# Fitting an antibody to the helices and loops of SdhE

How can one binder cover a greasy surface and also satisfy the charges beside it? That was the problem posed by a site on the FAD assembly factor SdhE from Kangiella. Its helices offered valine, methionine and isoleucine side chains, interspersed with charged residues, while an adjoining loop presented a tyrosine, a glutamate and exposed backbone.

Target sequence: MTDEQLKKLHWASRRGMLELDVVLIPYLEEEACQFDDAKSAEYATFLEQDDPDLYAWIMGYETPKPEFEGFVIAIKEFINKKIK

Starting antibody Fv: VH: QVQLVQSGAEVKKPGASVKVSCKASGYTFLAYELSWVRQAPGQGIEWMGWIIPFFGSANYAQKVQGRVTMTTDRSTSTAYMDLRSLRSDDTAVYYCARLKQPFEVNPSSPDNIPVWGQGTTVTVSS VL: DVVMTQSPLSLPVTLGQPASISCRSSQSLLSKYGYNSLNWFQQRPGQSPRRLIYKASNRDSGVPDRFSGSGSGTDFTLKISRVEAEDVGFYYCMQHSPHSVTFGGGTKVEIK

Predicted structure:
């Protein structure tokens, strides 16, 4: 992805909600920054989802929309890897 | 093996505070929410709140909001529940409980099976 | 806050007969994806609670198939198809939402 795309994803990852910021910002910096252009566009659409939905999906309170399931699983695996 | 080991029984007077500890072992402390509940003699179970060590954030039950503080010490894998302005109706057995792994995808995973501490009796009497 | 109301509070049963416990929540527990965040716990005298059912109808590993859960939205039921002596104790429904946990008042199951 371009530097401009990465800057936009950084801005979108900063939610102002502690639980989401602690997860989404490091995930972008360590993993999602390596996405190709197509996957970066899909990830941008994921980051456009509302904070309550993102929180509930990542915390396992609700099943994510099918198109975002892959991102939610990858983010959960990322968190588990960091804290293990 | 997964264990939650709590501090010993406490006897307090009304108006005092109590701090109960819960030392976790056998699992990744940061990965799980940890709830505090209490059970008064002959009564049901009352949830007091939880803390998620990974975030360091806590949610408190409305009934105890303003009187309770929940904290953790990551270096010792220990959670604390501090209840202030004690009243006689705070007499109960207090439990810490690992109820849910929020980052586990499979609900039937062993990581989602609840684990309870042995309980800490707190008696508040004049 | 979500309020959980159980009935009956006391349930004397005959060995080998069915038992049924009702739980009602003040708010719907149904997710937008069709599952309910409702759990059932058993507490034997002097012991910590043990989960029997999660997501309203799924048995935990090692829970006998005589235990079943049903219901959706605000009304839920735990059934024991044939009560055994080891089933004596207290039963609690519990909701676990993104921000809180609430237990029902409990139901004492005893052999008459």
């Amino acid at each position: 992805m371009t530097d401009e795309q990465l800057k936009k994803l950084h801005w979108a990852s900063r939610r102002g909600m502690l639980e989401l910021d602690v997860v989404l910002i490091p995930y972008l910096e360590e993993e999602a920054c390596q996405f190709d252009d197509a996957k970066s566009a899909e990830y941008a659409t994921f980051l456009e989802q509302d904070d309550p939905d993102l929180y509930a999906w990542i915390m396992g309170y609700e099943t994510p929309k099918p198109e975002f399931e892959g991102f939610v699983i990858a983010i959960k695996e990322f968190i588990n890897k960091k804290i293990k | 093996q997964v264990q939650l080991v709590q501090s010993g029984a406490e006897v307090k007077k009304p108006g005092a505070s109590v701090k109960v500890s819960c030392k976790a072992s056998g699992y990744t402390f940061l990965a799980y929410e940890l709830s505090w509940v209490r059970q008064a003699p002959g009564q049901g179970i009352e949830w007091m709140g939880w803390i998620i060590p990974f975030f360091g954030s806590a949610n408190y039950a409305q009934k105890v909001q303003g009187r309770v503080t929940m904290t953790t010490d990551r270096s010792t894998s220990t959670a604390y529940m501090d209840l202030r302005s004690l009243r006689s109706d705070d007499t109960a057995v207090y439990y810490c409980a690992r109820l849910k792994q929020p980052f586990e995808v499979n609900p039937s995973s062993p990581d989602n099976i609840p684990v309870w501490g042995q309980g800490t009796t707190v008696t508040v009497s004049s | 806050d979500v309020v959980m109301t159980q009935s009956p509070l006391s349930l004397p049963v005959t060995l080998g007969q069915p038992a049924s416990i009702s739980c009602r929540s003040s708010q719907s527990l149904l997710s937008k994806y069709g599952y309910n965040s409702l759990n059932w716990f058993q507490q034997r005298p002097g012991q910590s609670p043990r989960r029997l059912i999660y997501k309203a109808s799924n048995r935990d590993s090692g829970v006998p198939d005589r235990f079943s859960g049903s219901g959706s939205g605000t009304d839920f039921t735990l059934k024991i198809s044939r009560v055994e002596a080891e089933d004596v104790g207290f039963y609690y429904c519990m909701q676990h939402s993104p921000h809180s946990v609430t237990f029902g008042g409990g139901t004492k199951v005893e052999i008459k």

HC and LC mark the antibody's heavy and light chains, and residues without either label belong to the target. Numbering runs sequentially along each chain. All structures and binding changes were computed predictions, and none was checked by measurement.

At the start, HC CDR-H2 and CDR-H3 lay against the helices, HC CDR-H1 touched I83, and the LC met D53 and the loop from Y61 to T63. Each variant was built on the best design so far and compared with it.

## CDR-H2 and the light-chain loops

The first variant combined HC F55K with LC P98K and was predicted to be damaging. HC F55, in CDR-H2, had rested on E19, V22, V23 and M59, and LC P98, in CDR-L3, on Y61. With lysines at both positions, the complex could not be modelled reliably. Either edit might have been responsible, and neither was kept.

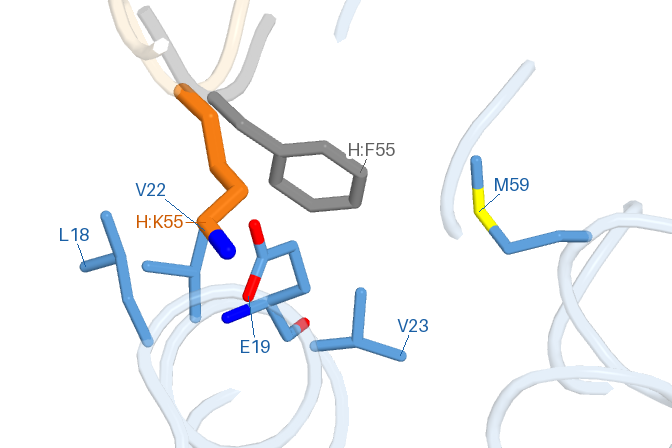
HC F55K laid onto the earlier pose near E19, V22, V23 and M59, with the old side chain gray, the new one orange and target residues blue. Only one of the repeated predictions is pictured each time, with dashes for its possible hydrogen bonds; some don't hold up in repeat predictions, and the text doesn't count them.

LC Y35N, in CDR-L1, was expected to help. The tyrosine had hydrogen-bonded to the Y61 backbone and leaned against E62. The asparagine bonded to E62 instead, and LC S31 gained a bond to the same residue. A compact polar side chain may have let the loop engage E62 more closely. This variant became the best design so far.

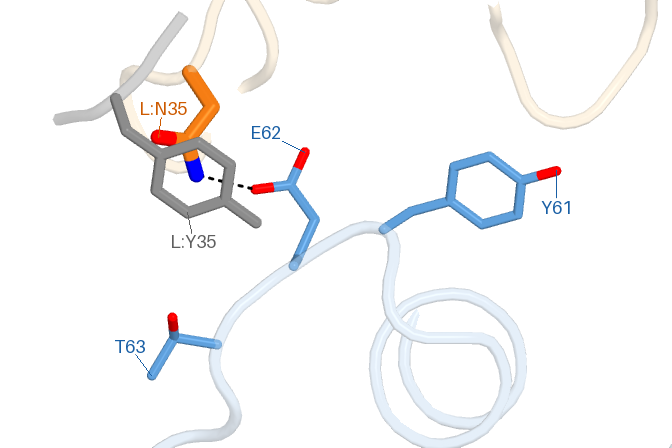
LC Y35N beside Y61, E62 and T63.

On its own, HC F55K was predicted to be severely damaging. Where the phenylalanine had covered E19, V22, V23 and M59, the lysine left no trustworthy binding mode. Although E19 offered an opposite charge, the patch was mostly nonpolar and probably a costly place to bury an ammonium group.

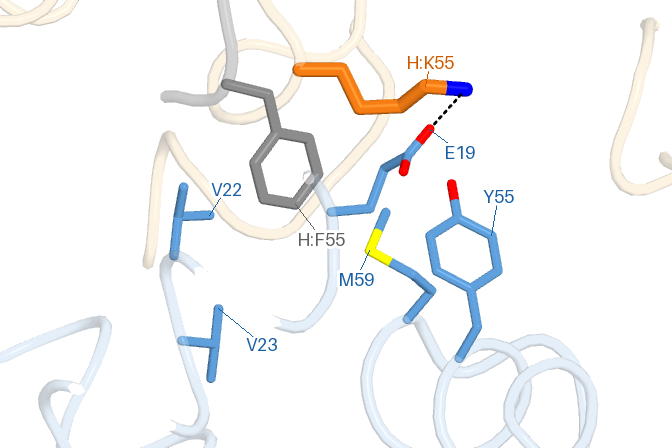
HC F55K with E19, V22, V23, Y55 and M59.

The charge reversal LC K32E was expected to hurt. This CDR-L1 lysine had formed a salt bridge with D53, whereas the glutamate only grazed E62. LC Y33 also lost its hydrogen bond to D53 and its contact with E62. Repulsion from the two target acids was a plausible cause, and the lysine stayed.

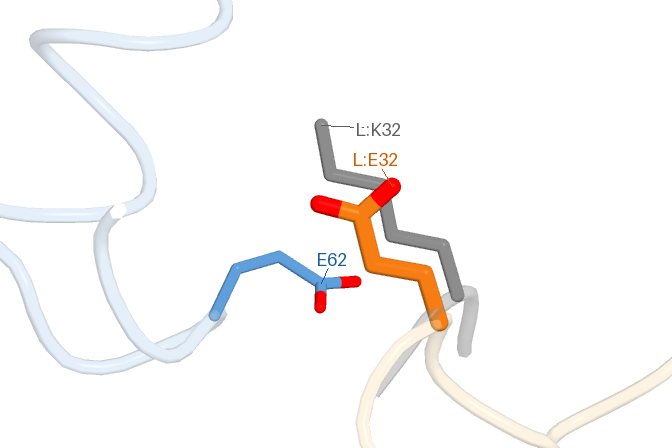
LC K32E near E62, with the old binder laid onto the new pose.

HC F55H was predicted to hurt badly. The phenylalanine's contacts with E19, V22, V23 and M59 gave way to a complex too uncertain to interpret. Histidine retained a flat ring, so ring shape alone seemed insufficient, and its polar nitrogens may have suited this patch poorly.

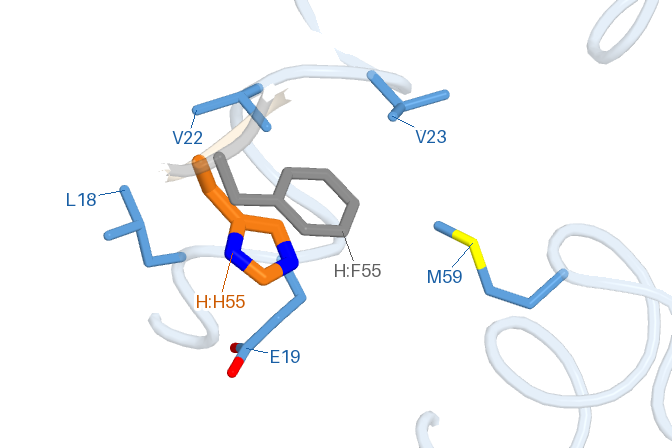
HC F55H among L18, E19, V22, V23 and M59.

## CDR-H3 and the loops around it

For HC P102V, in CDR-H3, the prediction was strongly advantageous. Proline and valine both lay against M59, while HC L30 lost contact with I83 and HC K100 lost a hydrogen bond to the G60 backbone. The contacts therefore did not explain the gain, though removing proline's ring may have relaxed the loop. The edit joined LC Y35N in the best design so far.

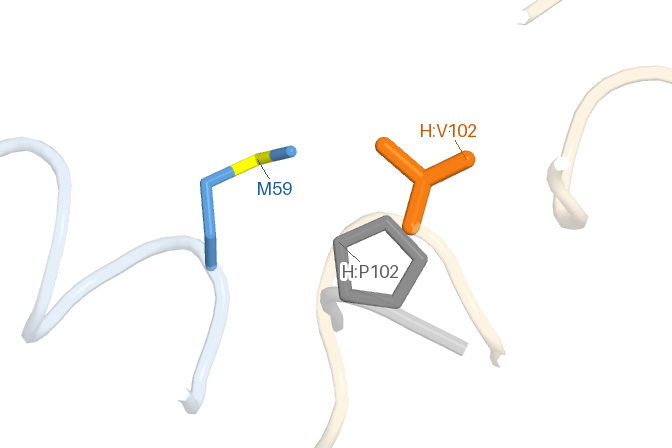
HC P102V next to M59.

Together, HC T28S and HC F103D were predicted to be highly damaging. In CDR-H1, the threonine had just brushed I83 and K84, and the serine sat against I83. In CDR-H3, HC F103 had spanned V23, I58, M59 and I79, with a backbone hydrogen bond involving N80. The aspartate instead touched G60 and formed a salt bridge with K76.

The antibody shifted, and among other changes HC K100 lost its hold on M59 and Y61. The salt bridge may have been a poor exchange for broad hydrophobic contact, but the edits were not tested separately. Both were dropped.

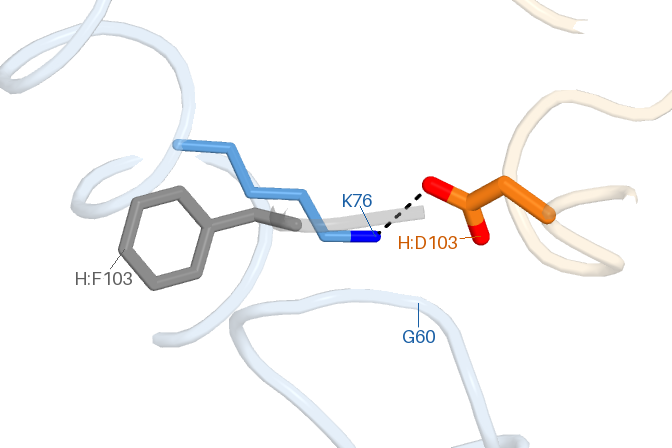
HC F103D with G60 and K76, with the old binder laid onto the new pose.

LC S31E, in CDR-L1, was predicted to be tolerated, with no clear benefit. The serine had hydrogen-bonded to E62, while the glutamate lay against E62 and bonded to both the backbone and side chain of T63. HC CDR-H3 gained contacts with G60 and K76, but the bonds from LC Y33 to D53 and LC N35 to E62 disappeared. Gains and losses apparently cancelled, and the serine remained.

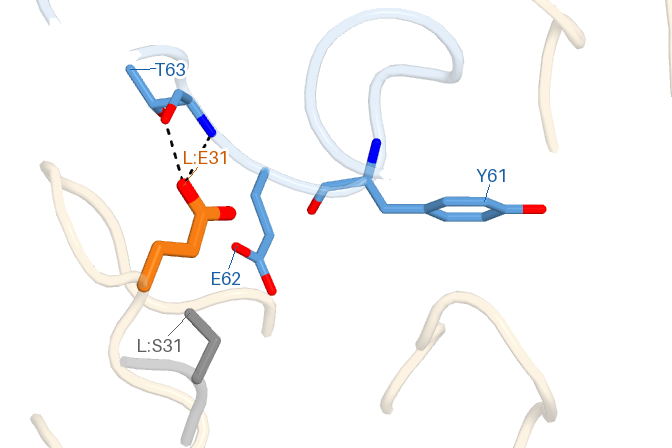
LC S31E alongside Y61, E62 and T63.

Little change was expected from HC F54H, in CDR-H2. The phenylalanine had reached V22, I79 and I83, and the histidine retained only I83. The lost contacts seemed to matter little, so this position appeared more forgiving than its neighbour HC F55. The edit was not adopted.

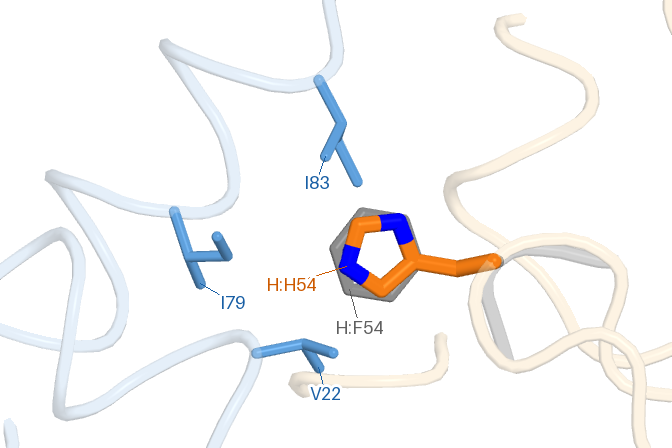
HC F54H near V22, I79 and I83.

The pairing of HC V102W with LC H96Y was expected to hurt. The valine had touched only M59, and the tryptophan reached V23 and I79 as well. In CDR-L3, the tyrosine rested on Y61, which the histidine had scarcely met. However, HC F103 exchanged V23 and I58 for K76 and N80, and HC F54 lost I79. The tryptophan may have crowded its neighbours, although the effect of the tyrosine could not be separated out. Neither edit was kept.

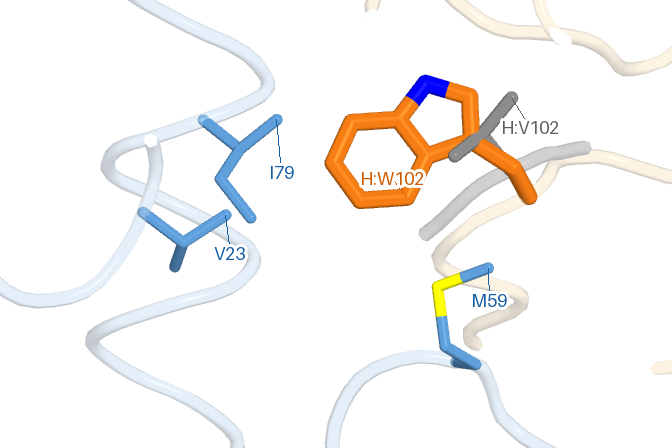
HC V102W against V23, M59 and I79.

## CDR-H1 and CDR-H2 along the helices

HC T28W was predicted to be neutral. The threonine had skimmed I83 and K84, while the tryptophan settled against K84, and HC E104 gained a backbone-to-backbone hydrogen bond with M59. At the target's very end, there was probably room for a large ring but little to bury it against. The threonine stayed.

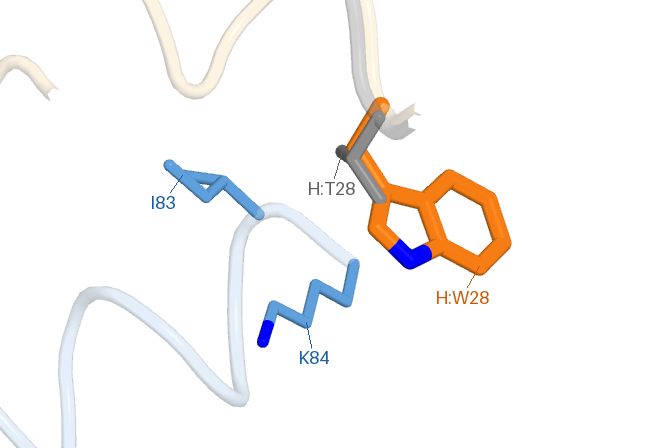
HC T28W beside I83 and K84.

HC F55Y was predicted to be tolerated. The tyrosine preserved the phenylalanine's contacts with E19, V22 and M59 and added a hydrogen bond to the E19 backbone, while HC V105 met K76. Its ring presumably still covered the nonpolar patch, with the hydroxyl finding a partner. Lacking a clear gain, it was not carried forward.

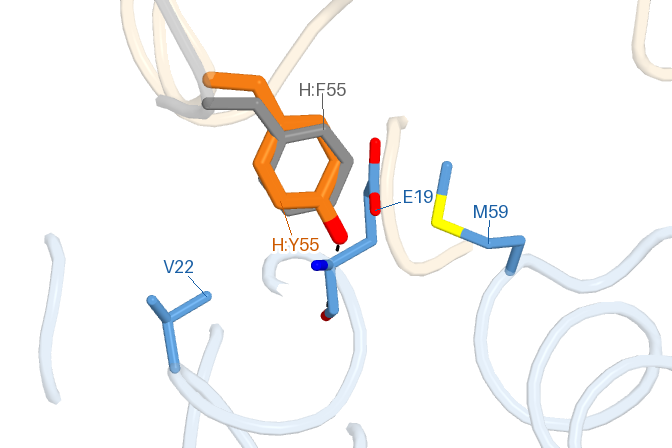
HC F55Y with E19, V22 and M59.

With HC S57N, also in CDR-H2, binding was expected to stay about the same. The serine had been at the edge of contact with E19, and the asparagine hydrogen-bonded to it. Such a bond may merely have replaced one to water, and the edit was left out.

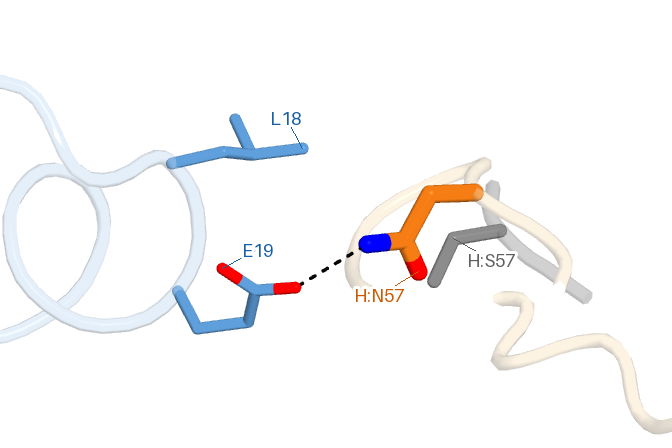
HC S57N near L18 and E19.

HC F55L was expected neither to help nor to hurt. Like the phenylalanine, the leucine touched E19 and V22, but it exchanged M59 for L18. Taken with lysine, histidine and tyrosine, this suggested that the position needed hydrophobic bulk, aromatic or otherwise. The phenylalanine was retained.

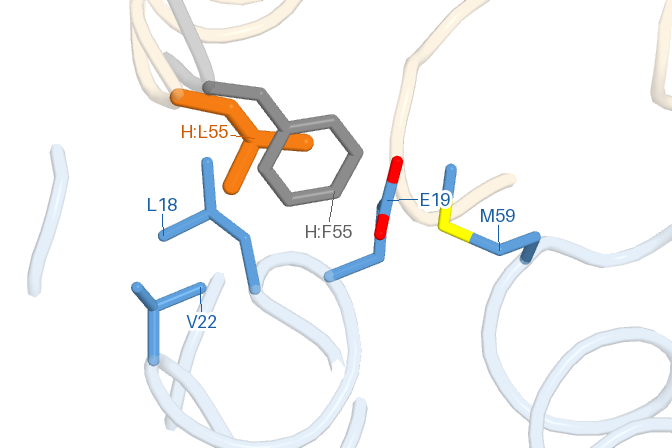
HC F55L among L18, E19, V22 and M59.

## CDR-L1 at the acidic residues

LC S31G and LC Y33F, made together, were predicted to be advantageous. The serine's hydrogen bond to E62 became a glancing contact from glycine. The phenylalanine gave up the tyrosine's bond to D53 but packed against that residue, kept W57 and E62, reached K65 and bonded to E62 through its backbone.

LC K32 gained a backbone bond to E62 and more contact with D53, and HC V105 met K76, although LC N35 lost a bond to E62. The loop may have settled more snugly, using its backbone in place of side-chain bonds. Neither edit could be credited alone, and both were kept.

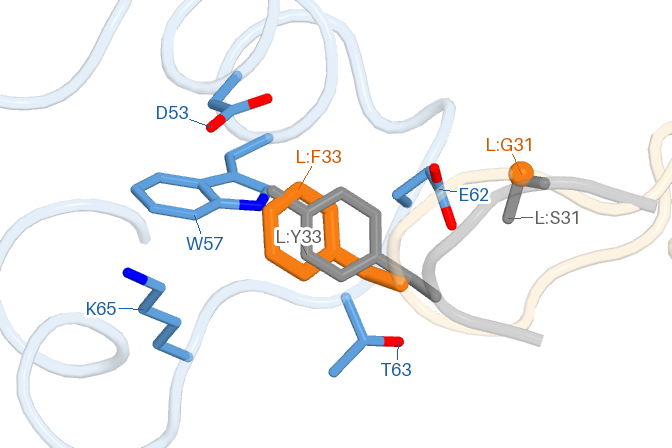
LC S31G and LC Y33F with D53, W57, E62, T63 and K65.

## The whole interface

The best design overall carried HC P102V, LC S31G, LC Y33F and LC Y35N. It was predicted to bind far better than the starting antibody, and its interface was modelled with confidence.

Final antibody Fv: VH: QVQLVQSGAEVKKPGASVKVSCKASGYTFLAYELSWVRQAPGQGIEWMGWIIPFFGSANYAQKVQGRVTMTTDRSTSTAYMDLRSLRSDDTAVYYCARLKQVFEVNPSSPDNIPVWGQGTTVTVSS VL: DVVMTQSPLSLPVTLGQPASISCRSSQSLLGKFGNNSLNWFQQRPGQSPRRLIYKASNRDSGVPDRFSGSGSGTDFTLKISRVEAEDVGFYYCMQHSPHSVTFGGGTKVEIK

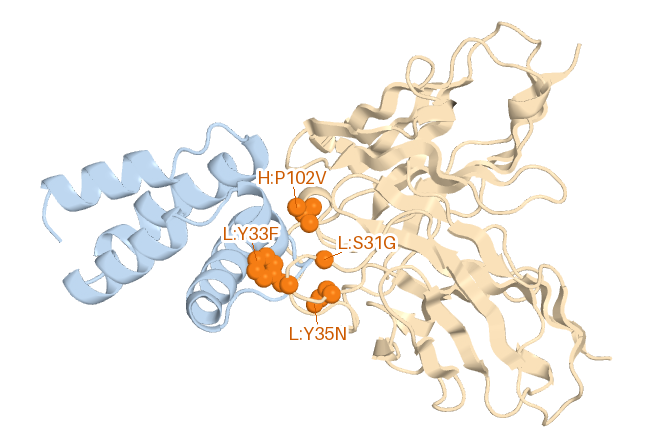
The final complex, with the target pale blue, the binder pale orange and side chains that differ from the start shown as orange spheres.

On the helices, the predictions favored hydrophobic bulk at HC position 55, where phenylalanine, tyrosine and leucine all served, and valine over proline at HC position 102, against M59. HC F103 spanned V23, I58, M59, I79 and I83 and looked worth preserving, though it was only replaced as part of a pair. HC positions 28, 54 and 57 accepted single edits without benefit.

On the polar side, they favored lysine at LC position 32 facing D53, asparagine at LC position 35, and glycine with phenylalanine at LC positions 31 and 33. In that arrangement, the backbone of LC residues 32 to 35 hydrogen-bonded to E62, while HC K100 and LC P98 rested on Y61.

The predictions argued against lysine or histidine at HC position 55 and glutamate at LC position 32. Less certainly, they discouraged aspartate at HC position 103 and tryptophan at HC position 102. An extra hydrogen bond or a larger side chain did not by itself secure a predicted gain.